Client: What surface does my nanobody cover on the PUA domain of Streptococcus suis glutamate 5-kinase?

Target: DAAVEVDAGAVDAMLHQGRSLLATGVKALEGDFEVGQVVEVYSQADHRLIGKGRVKLSSKDLQDQLANGRAEGVLIHRN

Starting nanobody: EVQLQESGGGLVQAGGSLRLSCAASGRTSSISTMGWFRQAPGKEREFVAEISWASGSTYYADSVKGRFTISRDNAKNTVYLQMNSLKPEDTAVYYCAARGVRTSDYDYWGQGTQVTVSS

Consultant: It covers a patch of strands and adjoining loops, where the target's nonpolar A3, A28 and L29 lie among charged E5, K27 and E30. Numbering runs sequentially along each chain, without an antibody scheme. All structures and binding outcomes here are computed, not measured.

Client: Does binding rise after S32G in CDR1?

Consultant: Yes, predicted binding rises sharply. Serine and glycine both just graze target A28 and L29, so contacts don't explain the gain. Glycine may let the loop bend more comfortably. S32G becomes the baseline, the best design so far, on which the next trial builds.

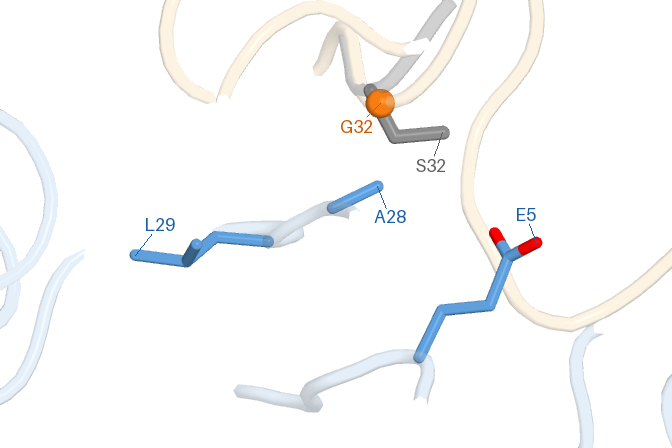
S32G near target E5, A28 and L29, with the old side chain gray, the new one orange and target residues blue. In every panel, a dashed line is a polar contact in that particular model; some don't hold up in repeat predictions, and the text doesn't count them.

Client: I only have budget for improvements. Does S29E in CDR1 qualify?

Consultant: It doesn't; predicted binding is flat. Glutamate keeps the backbone hydrogen bond to target G31 and adds packing against G31 and D32, but repulsion from acidic D32 may cancel any benefit. The baseline stands.

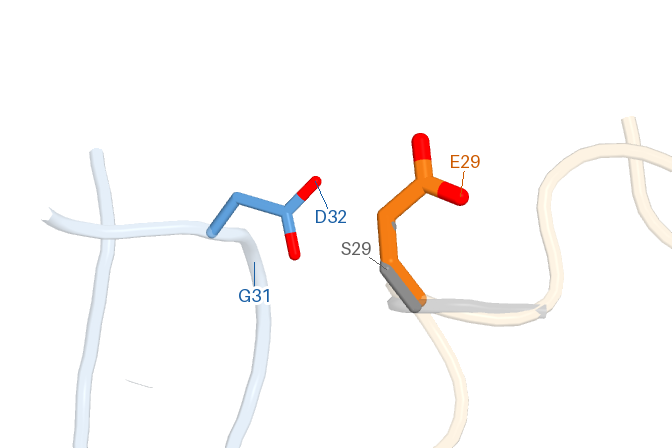
S29E beside target G31 and D32.

Client: Would T33Y in CDR1 help or hurt?

Consultant: It is predicted to help. Threonine has no lasting contact, whereas tyrosine hydrogen-bonds to target E5 and Q44 and rests against E5 and A28. Binder S52 gains a bond to the backbone of target K27 as binder S55 loses one, and binder S104 settles against target H47. The baseline is now S32G/T33Y.

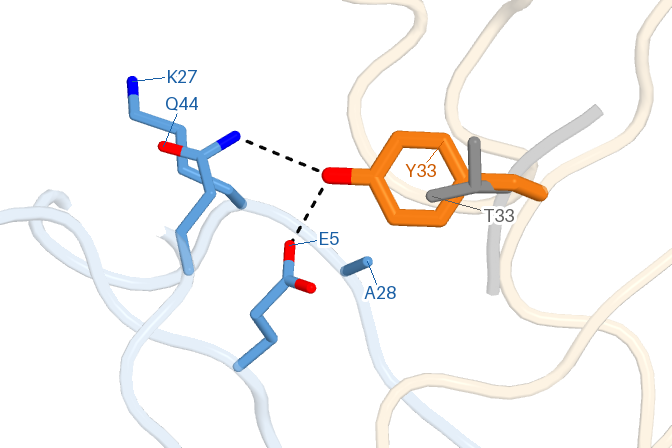
T33Y among target E5, K27, A28 and Q44.

Client: How's binding affected by Y33L?

Consultant: Very negatively, in the prediction. Leucine still lies against target A28 but cannot hydrogen-bond to E5 or Q44, suggesting that nonpolar bulk alone is insufficient.

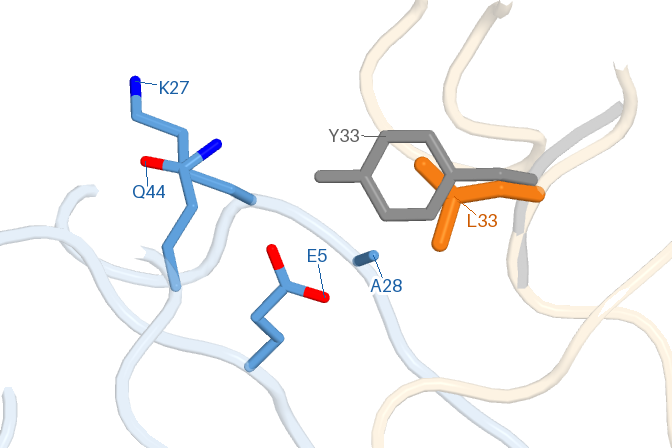
Y33L among target E5, K27, A28 and Q44.

Client: Is R102F in CDR3 tolerated without loss of affinity?

Consultant: No, much of the predicted affinity is lost. Arginine forms salt bridges with target E30 and E40, hydrogen-bonds to Y42 and the D1 backbone, and leans on Y42. Phenylalanine lacks those polar groups, and its placement is uncertain.

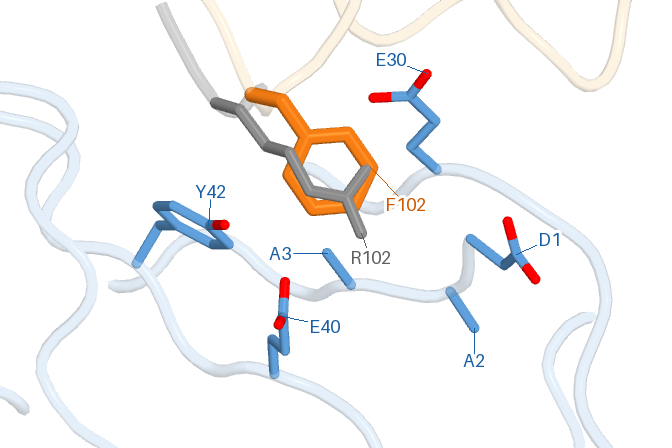
R102F near target D1, E30, E40 and Y42.

Client: Evaluate S30Y/R102Y: better binder, worse or equivalent?

Consultant: A far worse predicted binder, with no reliable bound arrangement. Binder S30 in CDR1 only brushes target E30 and G31, so replacing the well-connected arginine is a plausible cause, but this trial cannot separate the substitutions.

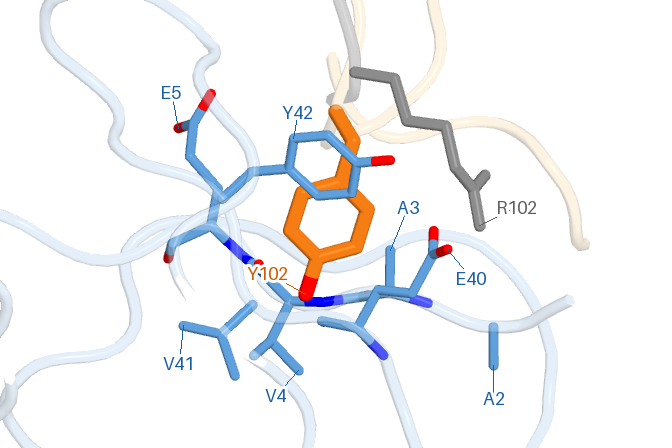
R102Y laid onto the baseline's pose, near target E5, E40 and Y42.

Client: Determine whether binding rises after Y33I.

Consultant: No, computed binding falls steeply. Isoleucine loses the bonds to target E5 and Q44 and hardly reaches A28. Its short, branched side chain seems a poor stand-in for tyrosine's ring and hydroxyl.

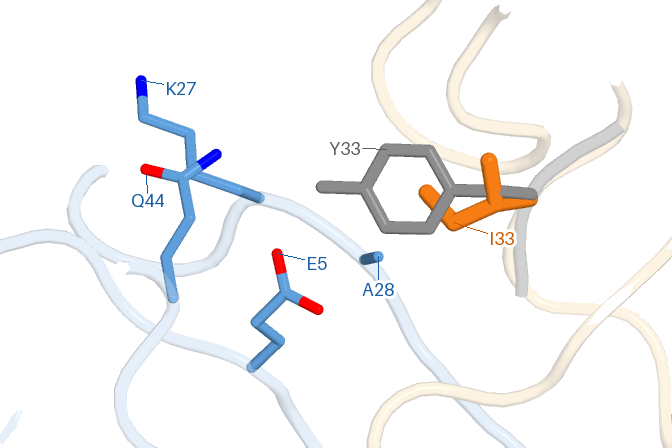
Y33I among target E5, K27, A28 and Q44.

Client: Does S52G in CDR2 earn a place in my budget?

Consultant: It doesn't; predicted binding drops a long way. Serine hydrogen-bonds to the backbone of target K27, while glycine holds no stable contact. That small hydroxyl probably helps anchor CDR2.

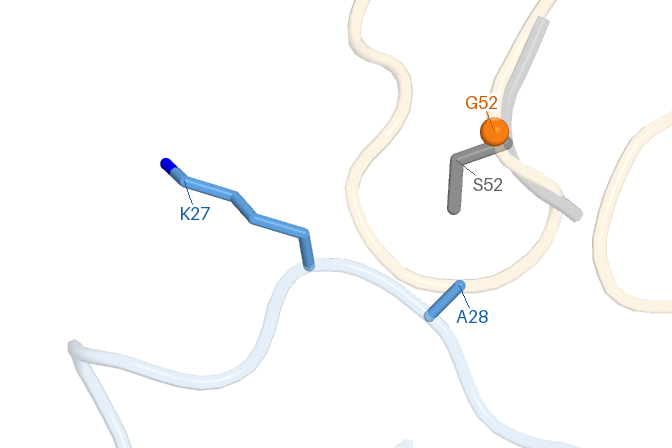
S52G beside target K27 and A28.

Client: Would R102L help or hurt the interaction?

Consultant: It is expected to hurt badly. Leucine offers no replacement for arginine's salt bridges to target E30 and E40 or its hydrogen bonds, and where this variant sits is unclear.

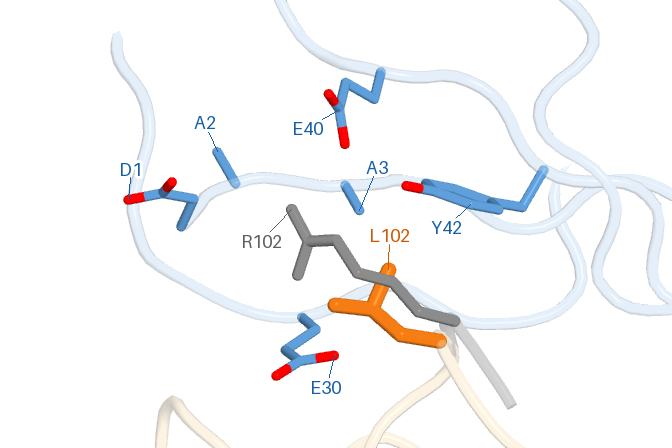
R102L near target D1, E30, E40 and Y42.

Client: How's binding affected by Y33R?

Consultant: Negatively, though the predicted loss is smaller than with leucine or isoleucine. Arginine forms a salt bridge with target E5, which may partly compensate for losing the Q44 bond and the packing against A28.

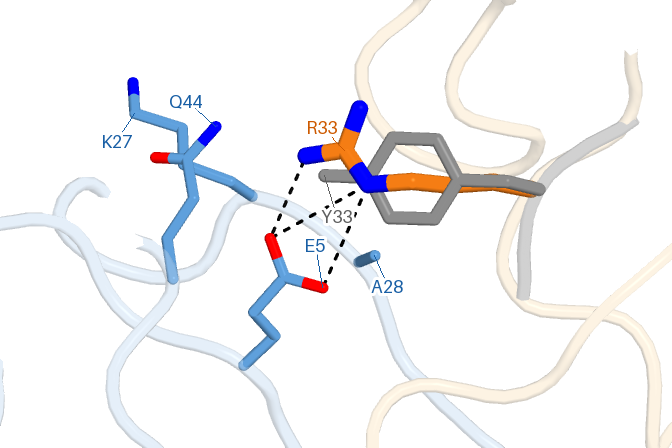
Y33R among target E5, K27, A28 and Q44.

Client: Is S30P/G100T tolerated?

Consultant: No, modelled affinity falls heavily. Both original residues only skim the target. Proline now presses against target L29 and makes a backbone bond with G31, and threonine in CDR3 meets target E30, but binder V101 loses its packing against target A3. New contacts don't guarantee improvement, and neither substitution can be blamed alone.

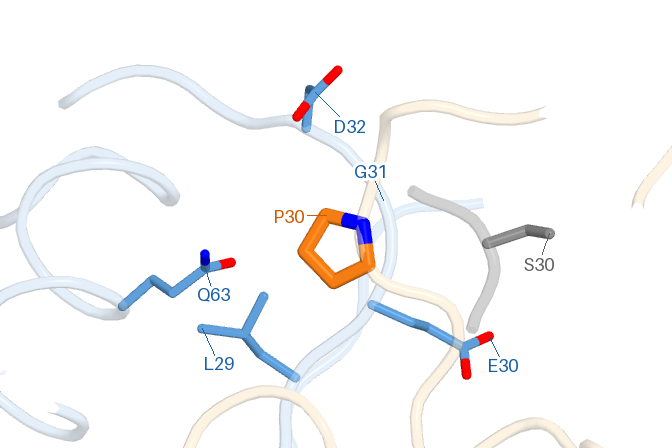
S30P near target L29, E30 and G31, with the old binder laid onto the new pose.

Client: Evaluate Y33P: better, worse or equivalent?

Consultant: Much worse, by prediction, and without a trustworthy pose. Proline cannot supply tyrosine's bonds to target E5 and Q44, and its rigid ring may also distort CDR1.

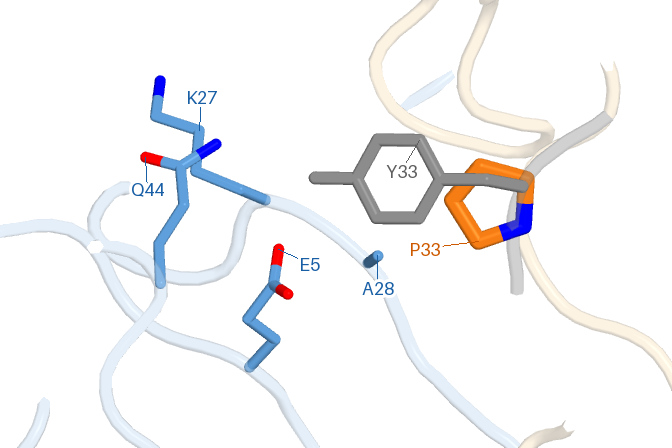
Y33P laid onto the baseline's pose, near target E5, A28 and Q44.

Client: Does binding rise after S55N/Y59R in CDR2?

Consultant: No, predicted binding stays flat. Asparagine gives up serine's bond to the target K27 backbone but still lies against K27 and reaches L66. Arginine loses tyrosine's bond to target Q44. The effects may offset each other or each be small, and the baseline remains S32G/T33Y.

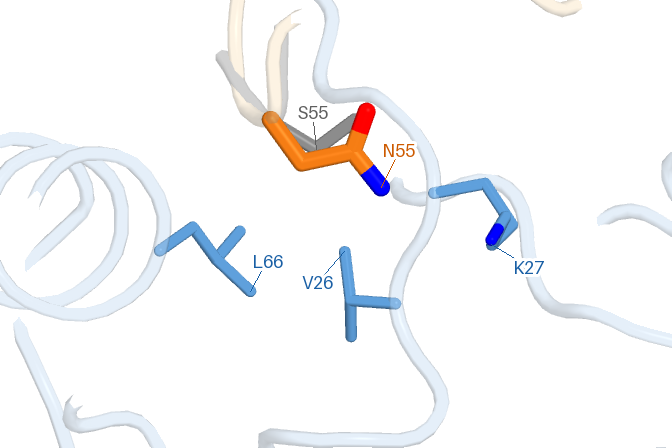
S55N beside target V26, K27 and L66.

Client: Does R102N qualify for my budget?

Consultant: It doesn't; expected binding goes far down, and the new contacts are uncertain. Asparagine is polar, but it is uncharged and probably too short to span target D1, E30, E40 and Y42 as arginine does.

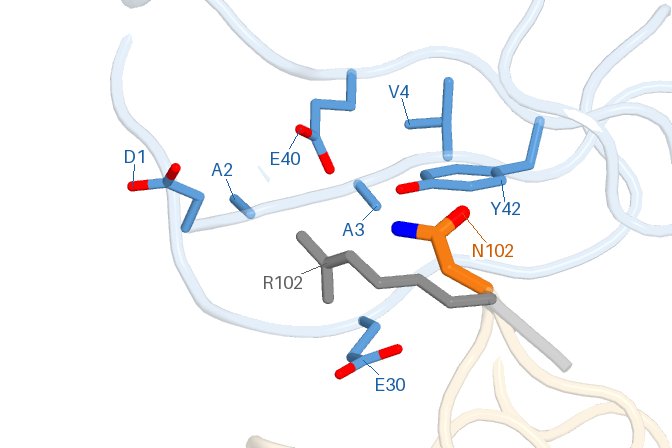
R102N laid onto the baseline's pose, near target D1, E30, E40 and Y42.

Client: Would G32Y/Y33R help or hurt?

Consultant: Hurt, severely, according to the prediction, which finds no dependable pose. Y33R alone sacrifices the bond to target Q44 yet costs less, so G32Y appears to add harm, perhaps by crowding the loop near target A28 and L29.

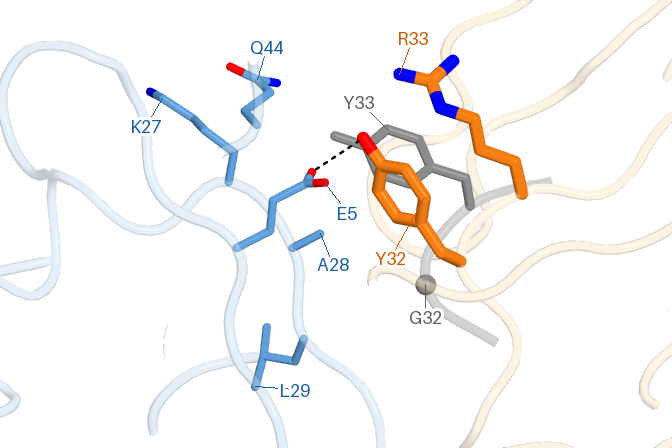
G32Y/Y33R near target E5, A28, L29 and Q44.

Client: How's binding affected by S55H/R102G?

Consultant: Positively, in the prediction. Histidine lies against target K27 and hydrogen-bonds to it, replacing serine's bond to that residue's backbone. Glycine gives up arginine's whole network but bonds to target E5 through its own backbone, while binder S104 eases off target H47.

So arginine isn't indispensable. Glycine may permit a loop shape that the other replacements cannot adopt, or histidine may outweigh a loss; neither is tested alone. Both carry forward, making the baseline S32G/T33Y/S55H/R102G.

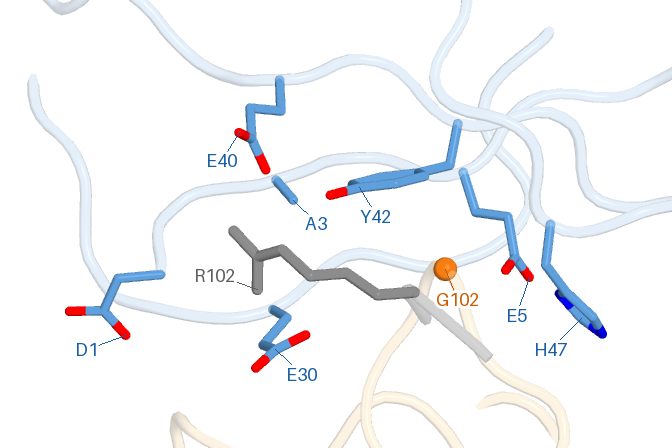
R102G near target D1, E5, E30, E40, Y42 and H47.

Client: Is S104L in CDR3 tolerated without loss of affinity?

Consultant: No, predicted affinity drops greatly. Serine only grazes target H47, and the leucine variant cannot be placed reliably, so contacts don't explain the size of the loss.

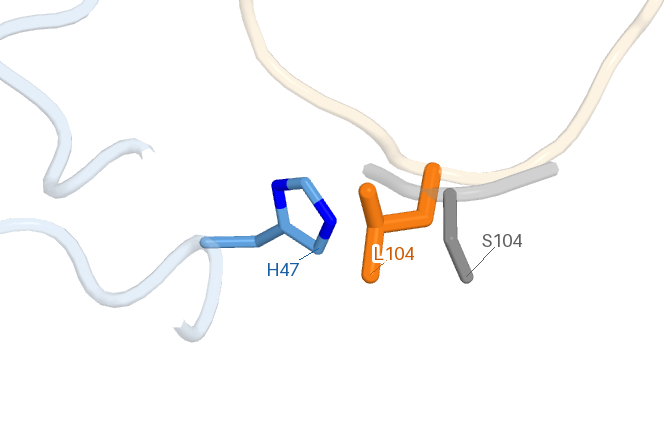
S104L laid onto the baseline's pose, beside target H47.

Client: Evaluate G102K/S104F: better, worse or equivalent?

Consultant: A far worse binder, as modelled. Lysine forms a salt bridge with target E40, bonds to the D1 backbone and rests on Y42, while phenylalanine meets target D46 and H47. However, the backbone bond to target E5 disappears and the nanobody shifts. Either substitution could be responsible.

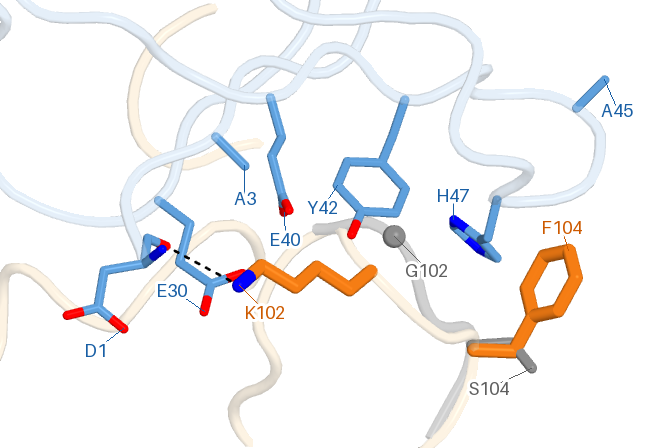
G102K/S104F near target D1, E40, Y42 and H47.

Client: Determine whether binding rises after G32K.

Consultant: No, it is predicted to fall sharply, with no well-defined bound position. Glycine scarcely contacts target A28 and L29, so its advantage over lysine, as over serine, probably lies in its small size or backbone freedom.

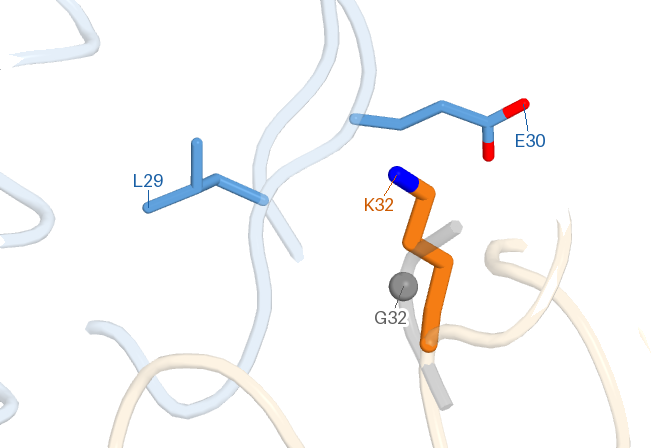
G32K beside target L29 and E30.

Client: Which design comes out best overall?

Consultant: S32G/T33Y/S55H/R102G, which has a confidently modelled interface and is predicted to bind far better than the start.

Its sequence: EVQLQESGGGLVQAGGSLRLSCAASGRTSSIGYMGWFRQAPGKEREFVAEISWAHGSTYYADSVKGRFTISRDNAKNTVYLQMNSLKPEDTAVYYCAARGVGTSDYDYWGQGTQVTVSS

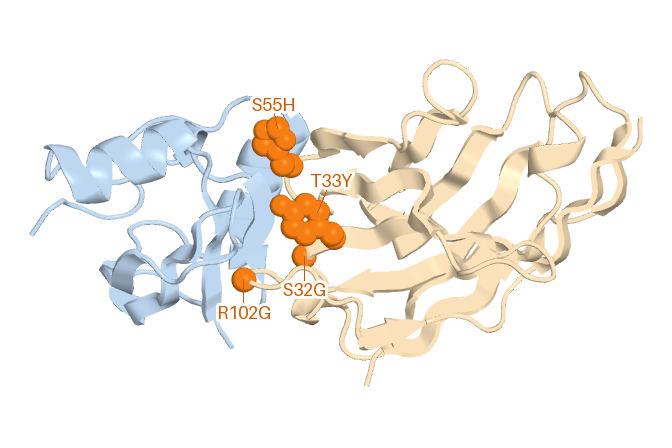
The final complex, with the target pale blue, the binder pale orange and side chains that differ from the start as orange spheres.

Client: What does this target want from a binder?

Consultant: In CDR1, the predictions favor glycine at 32 followed by tyrosine at 33, which combines packing against target E5 and A28 with hydrogen bonds to E5 and Q44. In CDR2 they favor hydrogen-bonding side chains facing target K27: serine at 52 and histidine at 55. That histidine is supported only together with glycine at 102, whose backbone reaches target E5. With serine at 55, arginine at 102 beats the aromatic, aliphatic and neutral polar replacements tried.

Binder V101 supplies a nonpolar center against target A3, E5, A28, L29 and E30, and binder A54 meets target L29, Q63 and A67, though neither position is varied. Binder S29 holds target G31 and D32, and glutamate there brings no gain.

The predictions argue against large side chains at binder position 32, aliphatic residues, proline or arginine at 33, removing the hydroxyl at 52, bulky nonpolar residues at 104, and the S30P/G100T pair. They favor small residues in the loops around a few well-placed packing and hydrogen-bonding side chains.